Interviewer: The target is a ferrous iron transporter FeoA-like domain-containing protein from Gammaproteobacteria: MSINGKTLASLKRGQKGVIAAVDASDPQVQRLMVLGLVEGAEVELAGCAIGGDPLEFRLFGTGISLRQEQARHFSVSAHEFGD

The starting design is a 94-residue minibinder: SNPYSLNVLGLAENAKLIQSFLAKQGNDEELIDSLAQVLYYIREFKKKGIDDKEAIKKLKSAYDKLVKAAKEGKKEEFLAAAKEFKDIAKKAMQ

What is the site like?

Designer: The target offers helical residues Gln30, Arg31, Met33, Val34 and Leu35, strand residues Val22, Gly40 and Ala41, and loop residues Asp23, Ala24, Ser25, Gly36, Val38, Glu39 and Phe60. All structures and binding outcomes here are computed predictions, not measurements. Each mutant is compared with the baseline, the best design so far.

Interviewer: Are Ala12His, Gln19Ile and Leu39Phe predicted to let the binder engage the target more strongly?

Designer: Binder positions 12 and 19 are in helix 1, and 39 is in helix 2. The starting design can't be placed reliably on the target, so their contacts are unknown. No, the prediction is weaker binding. The mutant can't be placed either, leaving the cause open.

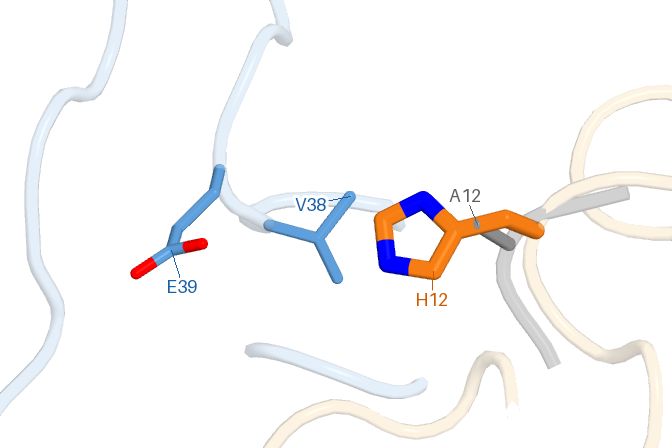
Ala12His near target Val38 and Glu39, with the old binder laid onto the new pose, the old side chain gray, the new one orange and target residues blue. Here and below, any dashes link polar atoms that lie close in one sampled model; the text goes by what most predictions agree on, which may be fewer bonds.

Interviewer: Rank Ala12Ile with Asp33Asn against the baseline: which is predicted to bind more strongly?

Designer: These enlarge a helix 1 side chain and remove a helix 2 charge, neither with known partners. The baseline is predicted to bind more strongly. The mutant's placement remains uncertain.

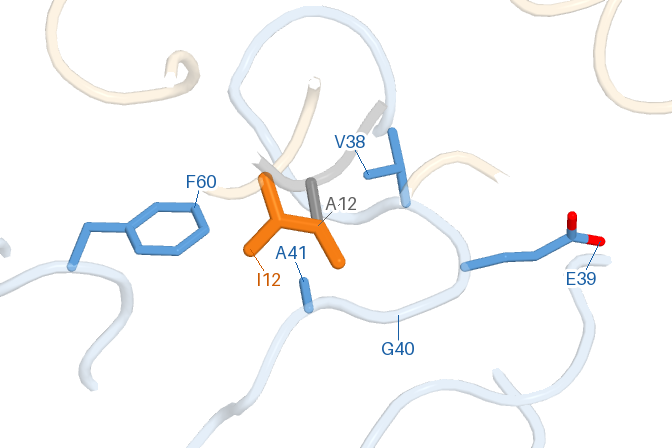
Ala12Ile near target Val38, Gly40, Ala41 and Phe60.

Interviewer: What is the expected affinity change for Gln19Ala?

Designer: This shortens a glutamine with no established contacts, and I expect no shift to speak of. The alanine grazes target Val34 and Leu35, apparently too lightly to matter. It isn't kept.

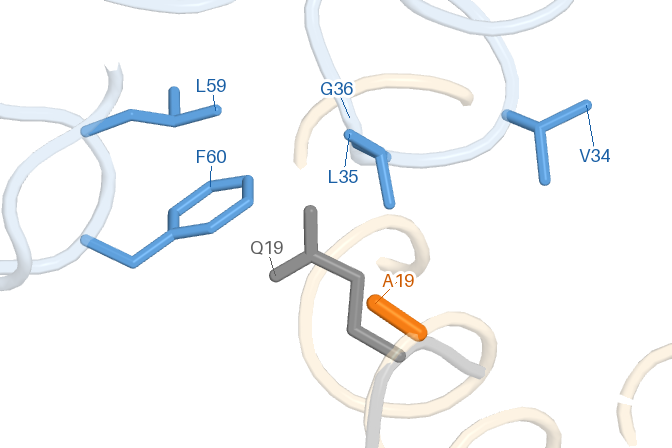
Gln19Ala near target Val34, Leu35 and Phe60.

Interviewer: What happens to predicted binding with Lys16Ile, Leu39Val and Arg43Phe?

Designer: Lys16 in helix 1 and Arg43 in helix 2 turn hydrophobic while Leu39 shrinks, all without known contacts. Predicted binding deteriorates, and no dependable pose shows why.

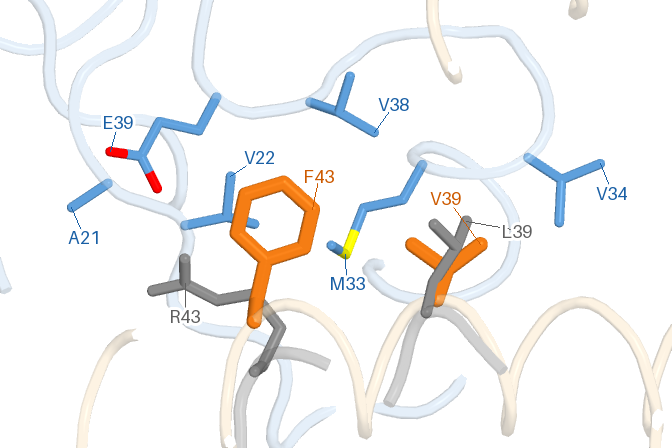
Arg43Phe and Leu39Val near target Val22, Met33, Val34 and Val38.

Interviewer: Describe the change in predicted affinity from Leu35Ala with Leu39Pro.

Designer: Both leucines are in binder helix 2, their partners unresolved. Predicted affinity falls. The pose stays unsettled; proline may disrupt the helix, but its effect isn't isolated.

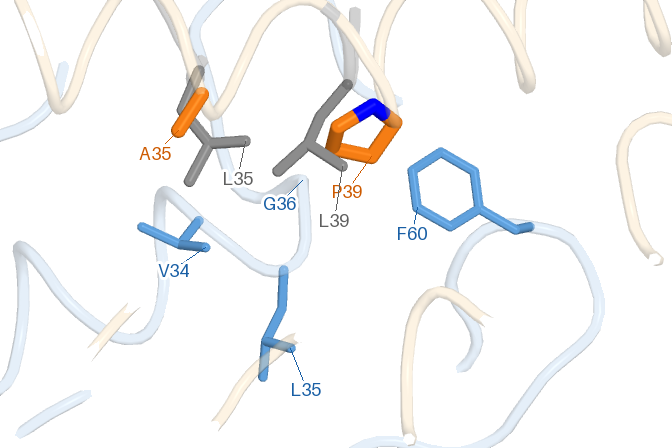
Leu39Pro and Leu35Ala near target Val34, Leu35 and Phe60, with the old binder laid onto the new pose.

Interviewer: Is Gln19His expected to let the binder engage more strongly?

Designer: The helix 1 glutamine, still without known partners, becomes a polar ring. No, it is modelled to bind about as strongly, with no trustworthy contacts to interpret. The starting design remains the baseline.

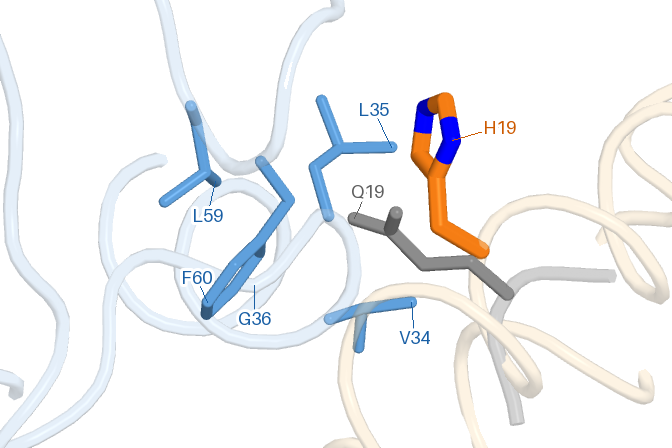
Gln19His near target Val34, Leu35 and Phe60.

Interviewer: Which is modelled to bind more strongly, Leu39Tyr or the baseline?

Designer: The leucine has no assignable contacts. The mutant appears far stronger in the prediction and becomes the baseline. Its tyrosine rests against target Met33, Val34 and Val38, so the broad ring plausibly anchors helix 2 on that hydrophobic patch.

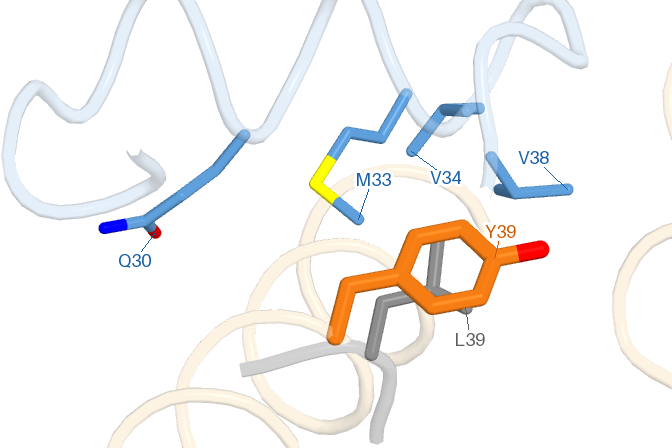
Leu39Tyr near target Met33, Val34 and Val38.

Interviewer: What affinity change is expected for Ala12Thr with Ile32Gln?

Designer: Binder Ala12 sits against target Gly40 and Ala41, and Ile32, in helix 2, against target Val34. A large decrease is expected. The threonine still meets target Gly40 and hydrogen-bonds to the backbone of Glu39, Gly40 and Ala41. The glutamine keeps target Val34 and hydrogen-bonds to Arg31. Those bonds may not repay the cost of stripping water from polar groups.

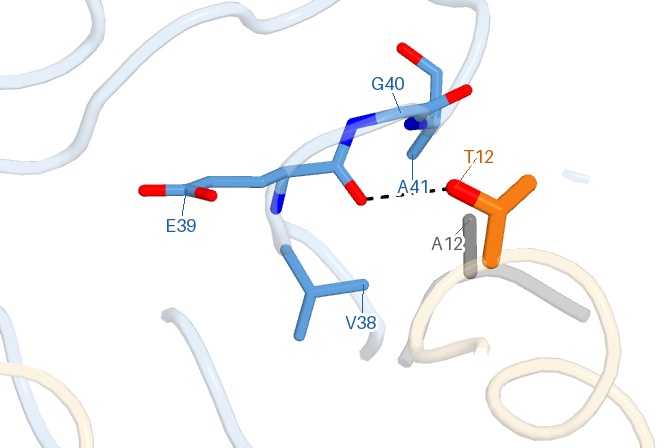
Ala12Thr near target Glu39, Gly40 and Ala41.

Interviewer: What happens when the binder carries Tyr40Lys?

Designer: This helix 2 tyrosine leans on target Gln30. Modelled binding deteriorates. Lysine reaches the same residue, though a flexible chain may cover it less well than a ring.

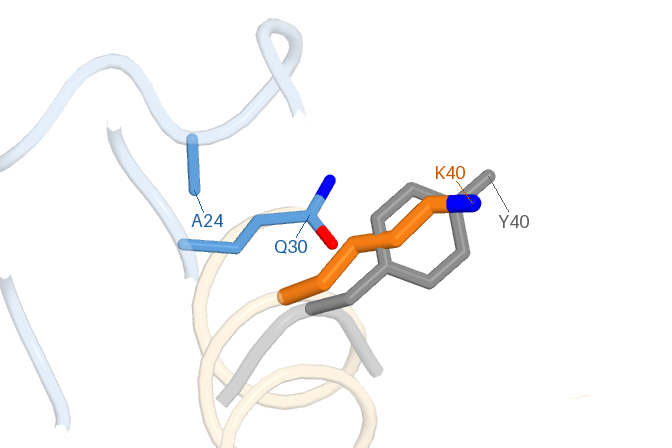
Tyr40Lys near target Ala24 and Gln30.

Interviewer: How does predicted affinity respond to Tyr63Phe?

Designer: This helix 3 tyrosine has no lasting contact with the target. Predicted affinity falls. Phenylalanine has none either, so the contacts don't explain the loss.

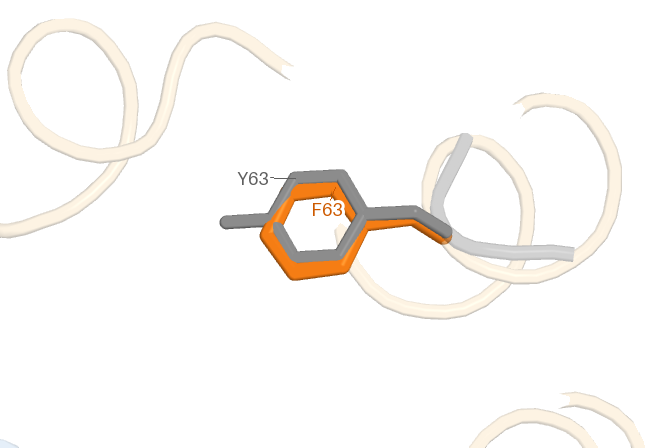
Tyr63Phe, with no target residue close enough to draw.

Interviewer: Is Leu35Gln with Lys46Leu predicted to strengthen engagement?

Designer: In binder helix 2, Leu35 touches target Val34 and Lys46 forms a salt bridge with target Glu39. No, weaker engagement is predicted. The glutamine still touches Val34, but the new leucine has no steady partner. Binder Arg43 takes up a bridge to target Glu39, and binder Leu6 also meets that glutamate. Either the lost lysine or a polar amide against valine could be responsible.

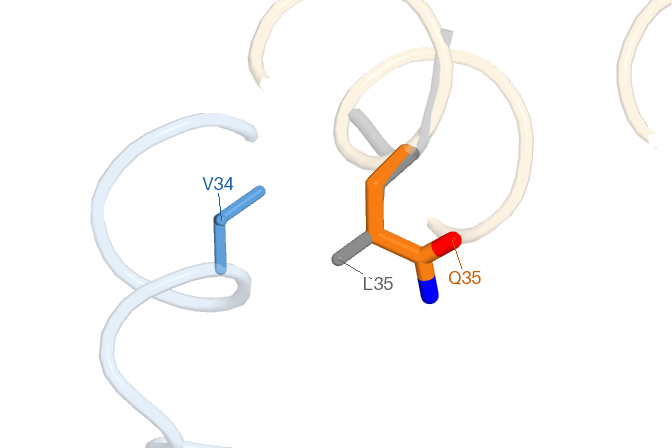
Leu35Gln near target Val34.

Interviewer: Rank Val8Gly with Ala36Gly against the baseline.

Designer: Val8, in a binder loop, has no stable target contact; Ala36, in helix 2, rests on target Gln30. The mutant is predicted to be stronger, and both changes carry forward. Gly8 has no partner either, and binder Gly36 only brushes target Gln30 and Val34. However, binder Ile32 now reaches target Arg31, and binder Tyr40 reaches target Ala24 and Ser25. The binder may settle differently, though neither glycine can take sole credit.

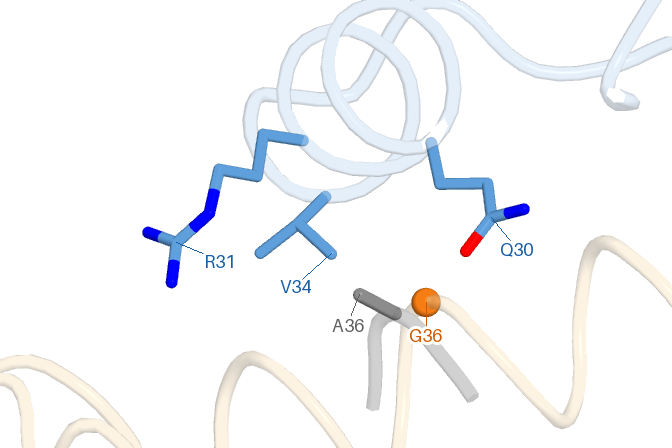
Ala36Gly near target Gln30, Arg31 and Val34.

Interviewer: What is the expected affinity change for Ala12Leu with Lys16Arg?

Designer: The alanine lies against target Gly40 and Ala41, the lysine against target Phe60. A decrease is expected. Leucine adds target Val38 and Phe60 to the alanine's contacts, while arginine only skims Phe60. Bulk so near the target strand may crowd helix 1, or the diminished contact at binder position 16 may matter.

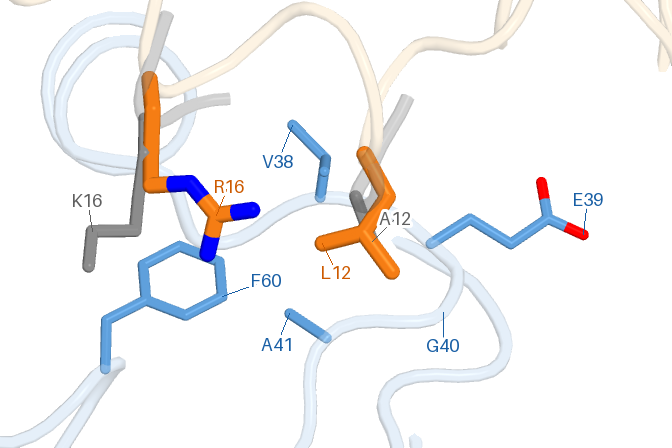
Ala12Leu and Lys16Arg near target Val38, Gly40, Ala41 and Phe60.

Interviewer: What happens to modelled binding with Tyr39Met?

Designer: The tyrosine spans target Met33, Val34 and Val38. Predicted binding deteriorates sharply. Methionine holds the first two but misses Val38. Binder Leu11, Ala12 and Ile32 also lose target Val38, Ala41 and Val34, respectively, suggesting that this flexible replacement loosens the seating of both helices.

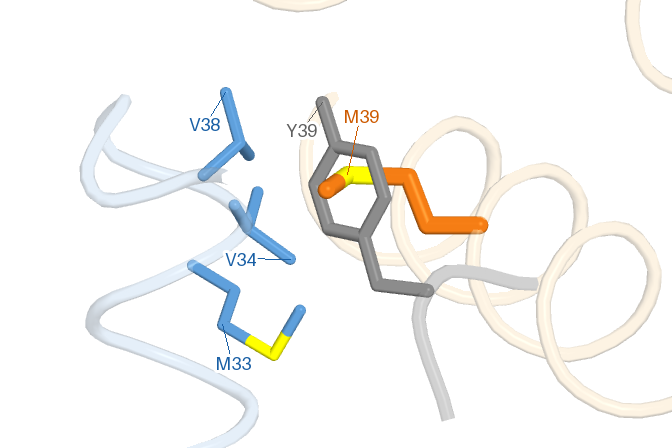
Tyr39Met near target Met33, Val34 and Val38.

Interviewer: Describe the predicted effect of Lys16Leu, Gly36Ala and Lys60Arg.

Designer: Binder Lys16 touches target Phe60, binder Gly36 brushes target Gln30 and Val34, and Lys60, in helix 3, has no regular partner. Predicted affinity holds steady, so none is kept. Leucine retains target Phe60, alanine rests on target Gln30, and arginine stays unengaged, while binder Tyr40 loses target Ser25. The lysine's charge may be dispensable beside Phe60.

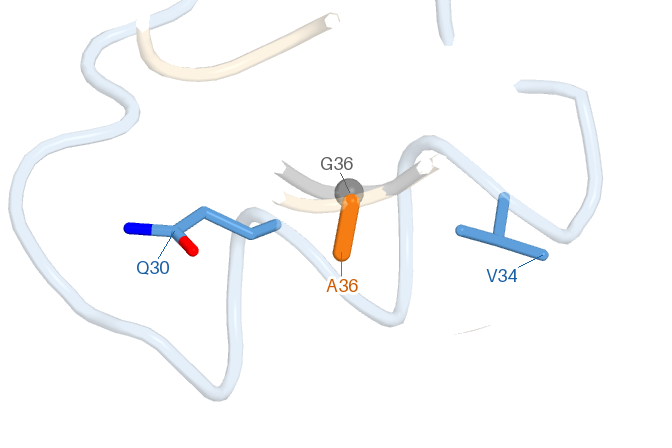
Gly36Ala near target Gln30 and Val34.

Interviewer: Are Gly36Ala, Gln37Glu and Arg43Ala expected to let the binder engage more strongly?

Designer: All are in helix 2. The glycine grazes target Gln30 and Val34, the glutamine grazes Gln30, and the arginine lies against target Ala24. Yes, stronger binding is predicted, and this becomes the baseline. Ala36 sits on target Gln30, Glu37 has no persistent contact, and Ala43 lightly touches target Val22 and Ala24. Binder Tyr40 again loses target Ser25. A more negative helix might suit target Arg31, but the contacts don't explain the gain, and no change is isolated.

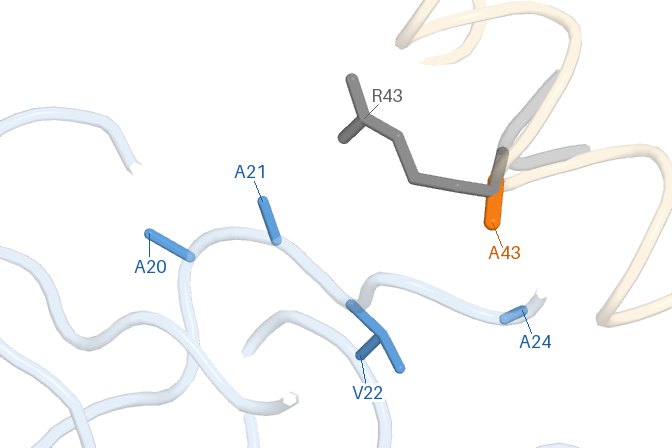
Arg43Ala near target Val22 and Ala24.

Interviewer: Which is predicted to bind more strongly, Gln19Arg with Tyr39Leu or the baseline?

Designer: The glutamine hydrogen-bonds to the backbone of target Leu35, and the tyrosine covers target Met33, Val34 and Val38. Neither; the predictions look equivalent, and the baseline stays. Arginine keeps the hydrogen bond and also lies against target Leu35, while leucine covers the tyrosine's patch. So the ring seems dispensable here, even though the starting design, also with leucine, has no reliable pose. The arginine or the earlier changes may compensate.

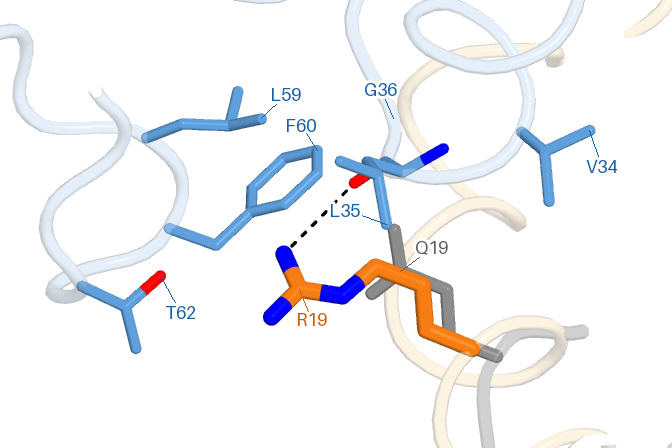
Gln19Arg near target Val34, Leu35 and Phe60.

Interviewer: What affinity change do you expect from Glu29Ser, Ala36Val and Tyr40Lys?

Designer: Along helix 2, the glutamate forms a salt bridge with target Arg31, the alanine meets target Gln30, and the tyrosine meets target Ala24 and Gln30. I expect a decrease. Serine loses the bridge, lysine keeps only Gln30, and valine touches target Gln30, Arg31 and Val34. Binder Gln19 gains a hydrogen bond to the backbone of target Val34, but binder Ile32 loses target Arg31 and Val34. Tyr40Lys is unfavorable alone, so it probably contributes; the missing bridge and crowding by valine may too.

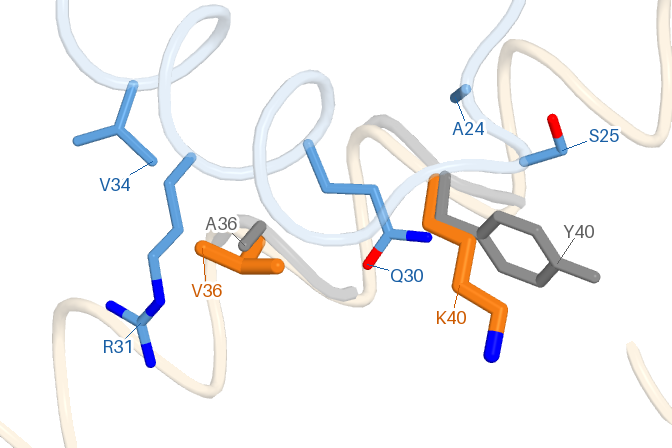
Ala36Val and Tyr40Lys near target Ala24, Gln30, Arg31 and Val34.

Interviewer: Which design comes out best overall?

Designer: The one carrying Val8Gly, Gln37Glu, Leu39Tyr and Arg43Ala, with position 36 back at alanine. It has a confidently modelled interface and is predicted to bind far better than the start: SNPYSLNGLGLAENAKLIQSFLAKQGNDEELIDSLAEVYYYIAEFKKKGIDDKEAIKKLKSAYDKLVKAAKEGKKEEFLAAAKEFKDIAKKAMQ

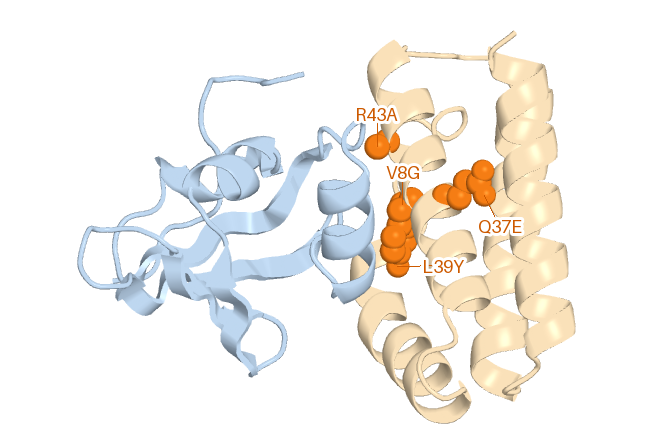
The final complex, with the target pale blue, the binder pale orange and side chains that differ from the start as orange spheres.

Interviewer: What does this target want from a binder?

Designer: The predictions favor covering target Met33, Val34 and Val38 from binder position 39. Tyrosine has the clearest support, leucine matches it in a mutant that also has Arg19, and methionine does much worse. Around it, they favor hydrophobic binder residues: Leu11 on target Val38, and Ile32 and Leu35 on target Val34.

They also favor small side chains at close approaches, with alanine at binder position 12 and alanine or glycine at 36, although larger replacements appear only alongside other changes. Binder Ala15 and Lys16 offer nonpolar surface to target Phe60, and binder Tyr40 covers target Ala24 and Gln30. The polar links run from binder Gln19 to the backbone of target Leu35, from binder Glu29 and Asp33 to target Arg31, and from binder Lys46 to target Glu39.

In the binder, the predictions discourage lysine at 40, phenylalanine at 63 and, less certainly, polar replacements at 12, 32 and 35 or removal of the salt bridges. They favor keeping both helices seated on the hydrophobic patch over simply adding hydrogen bonds or bulk.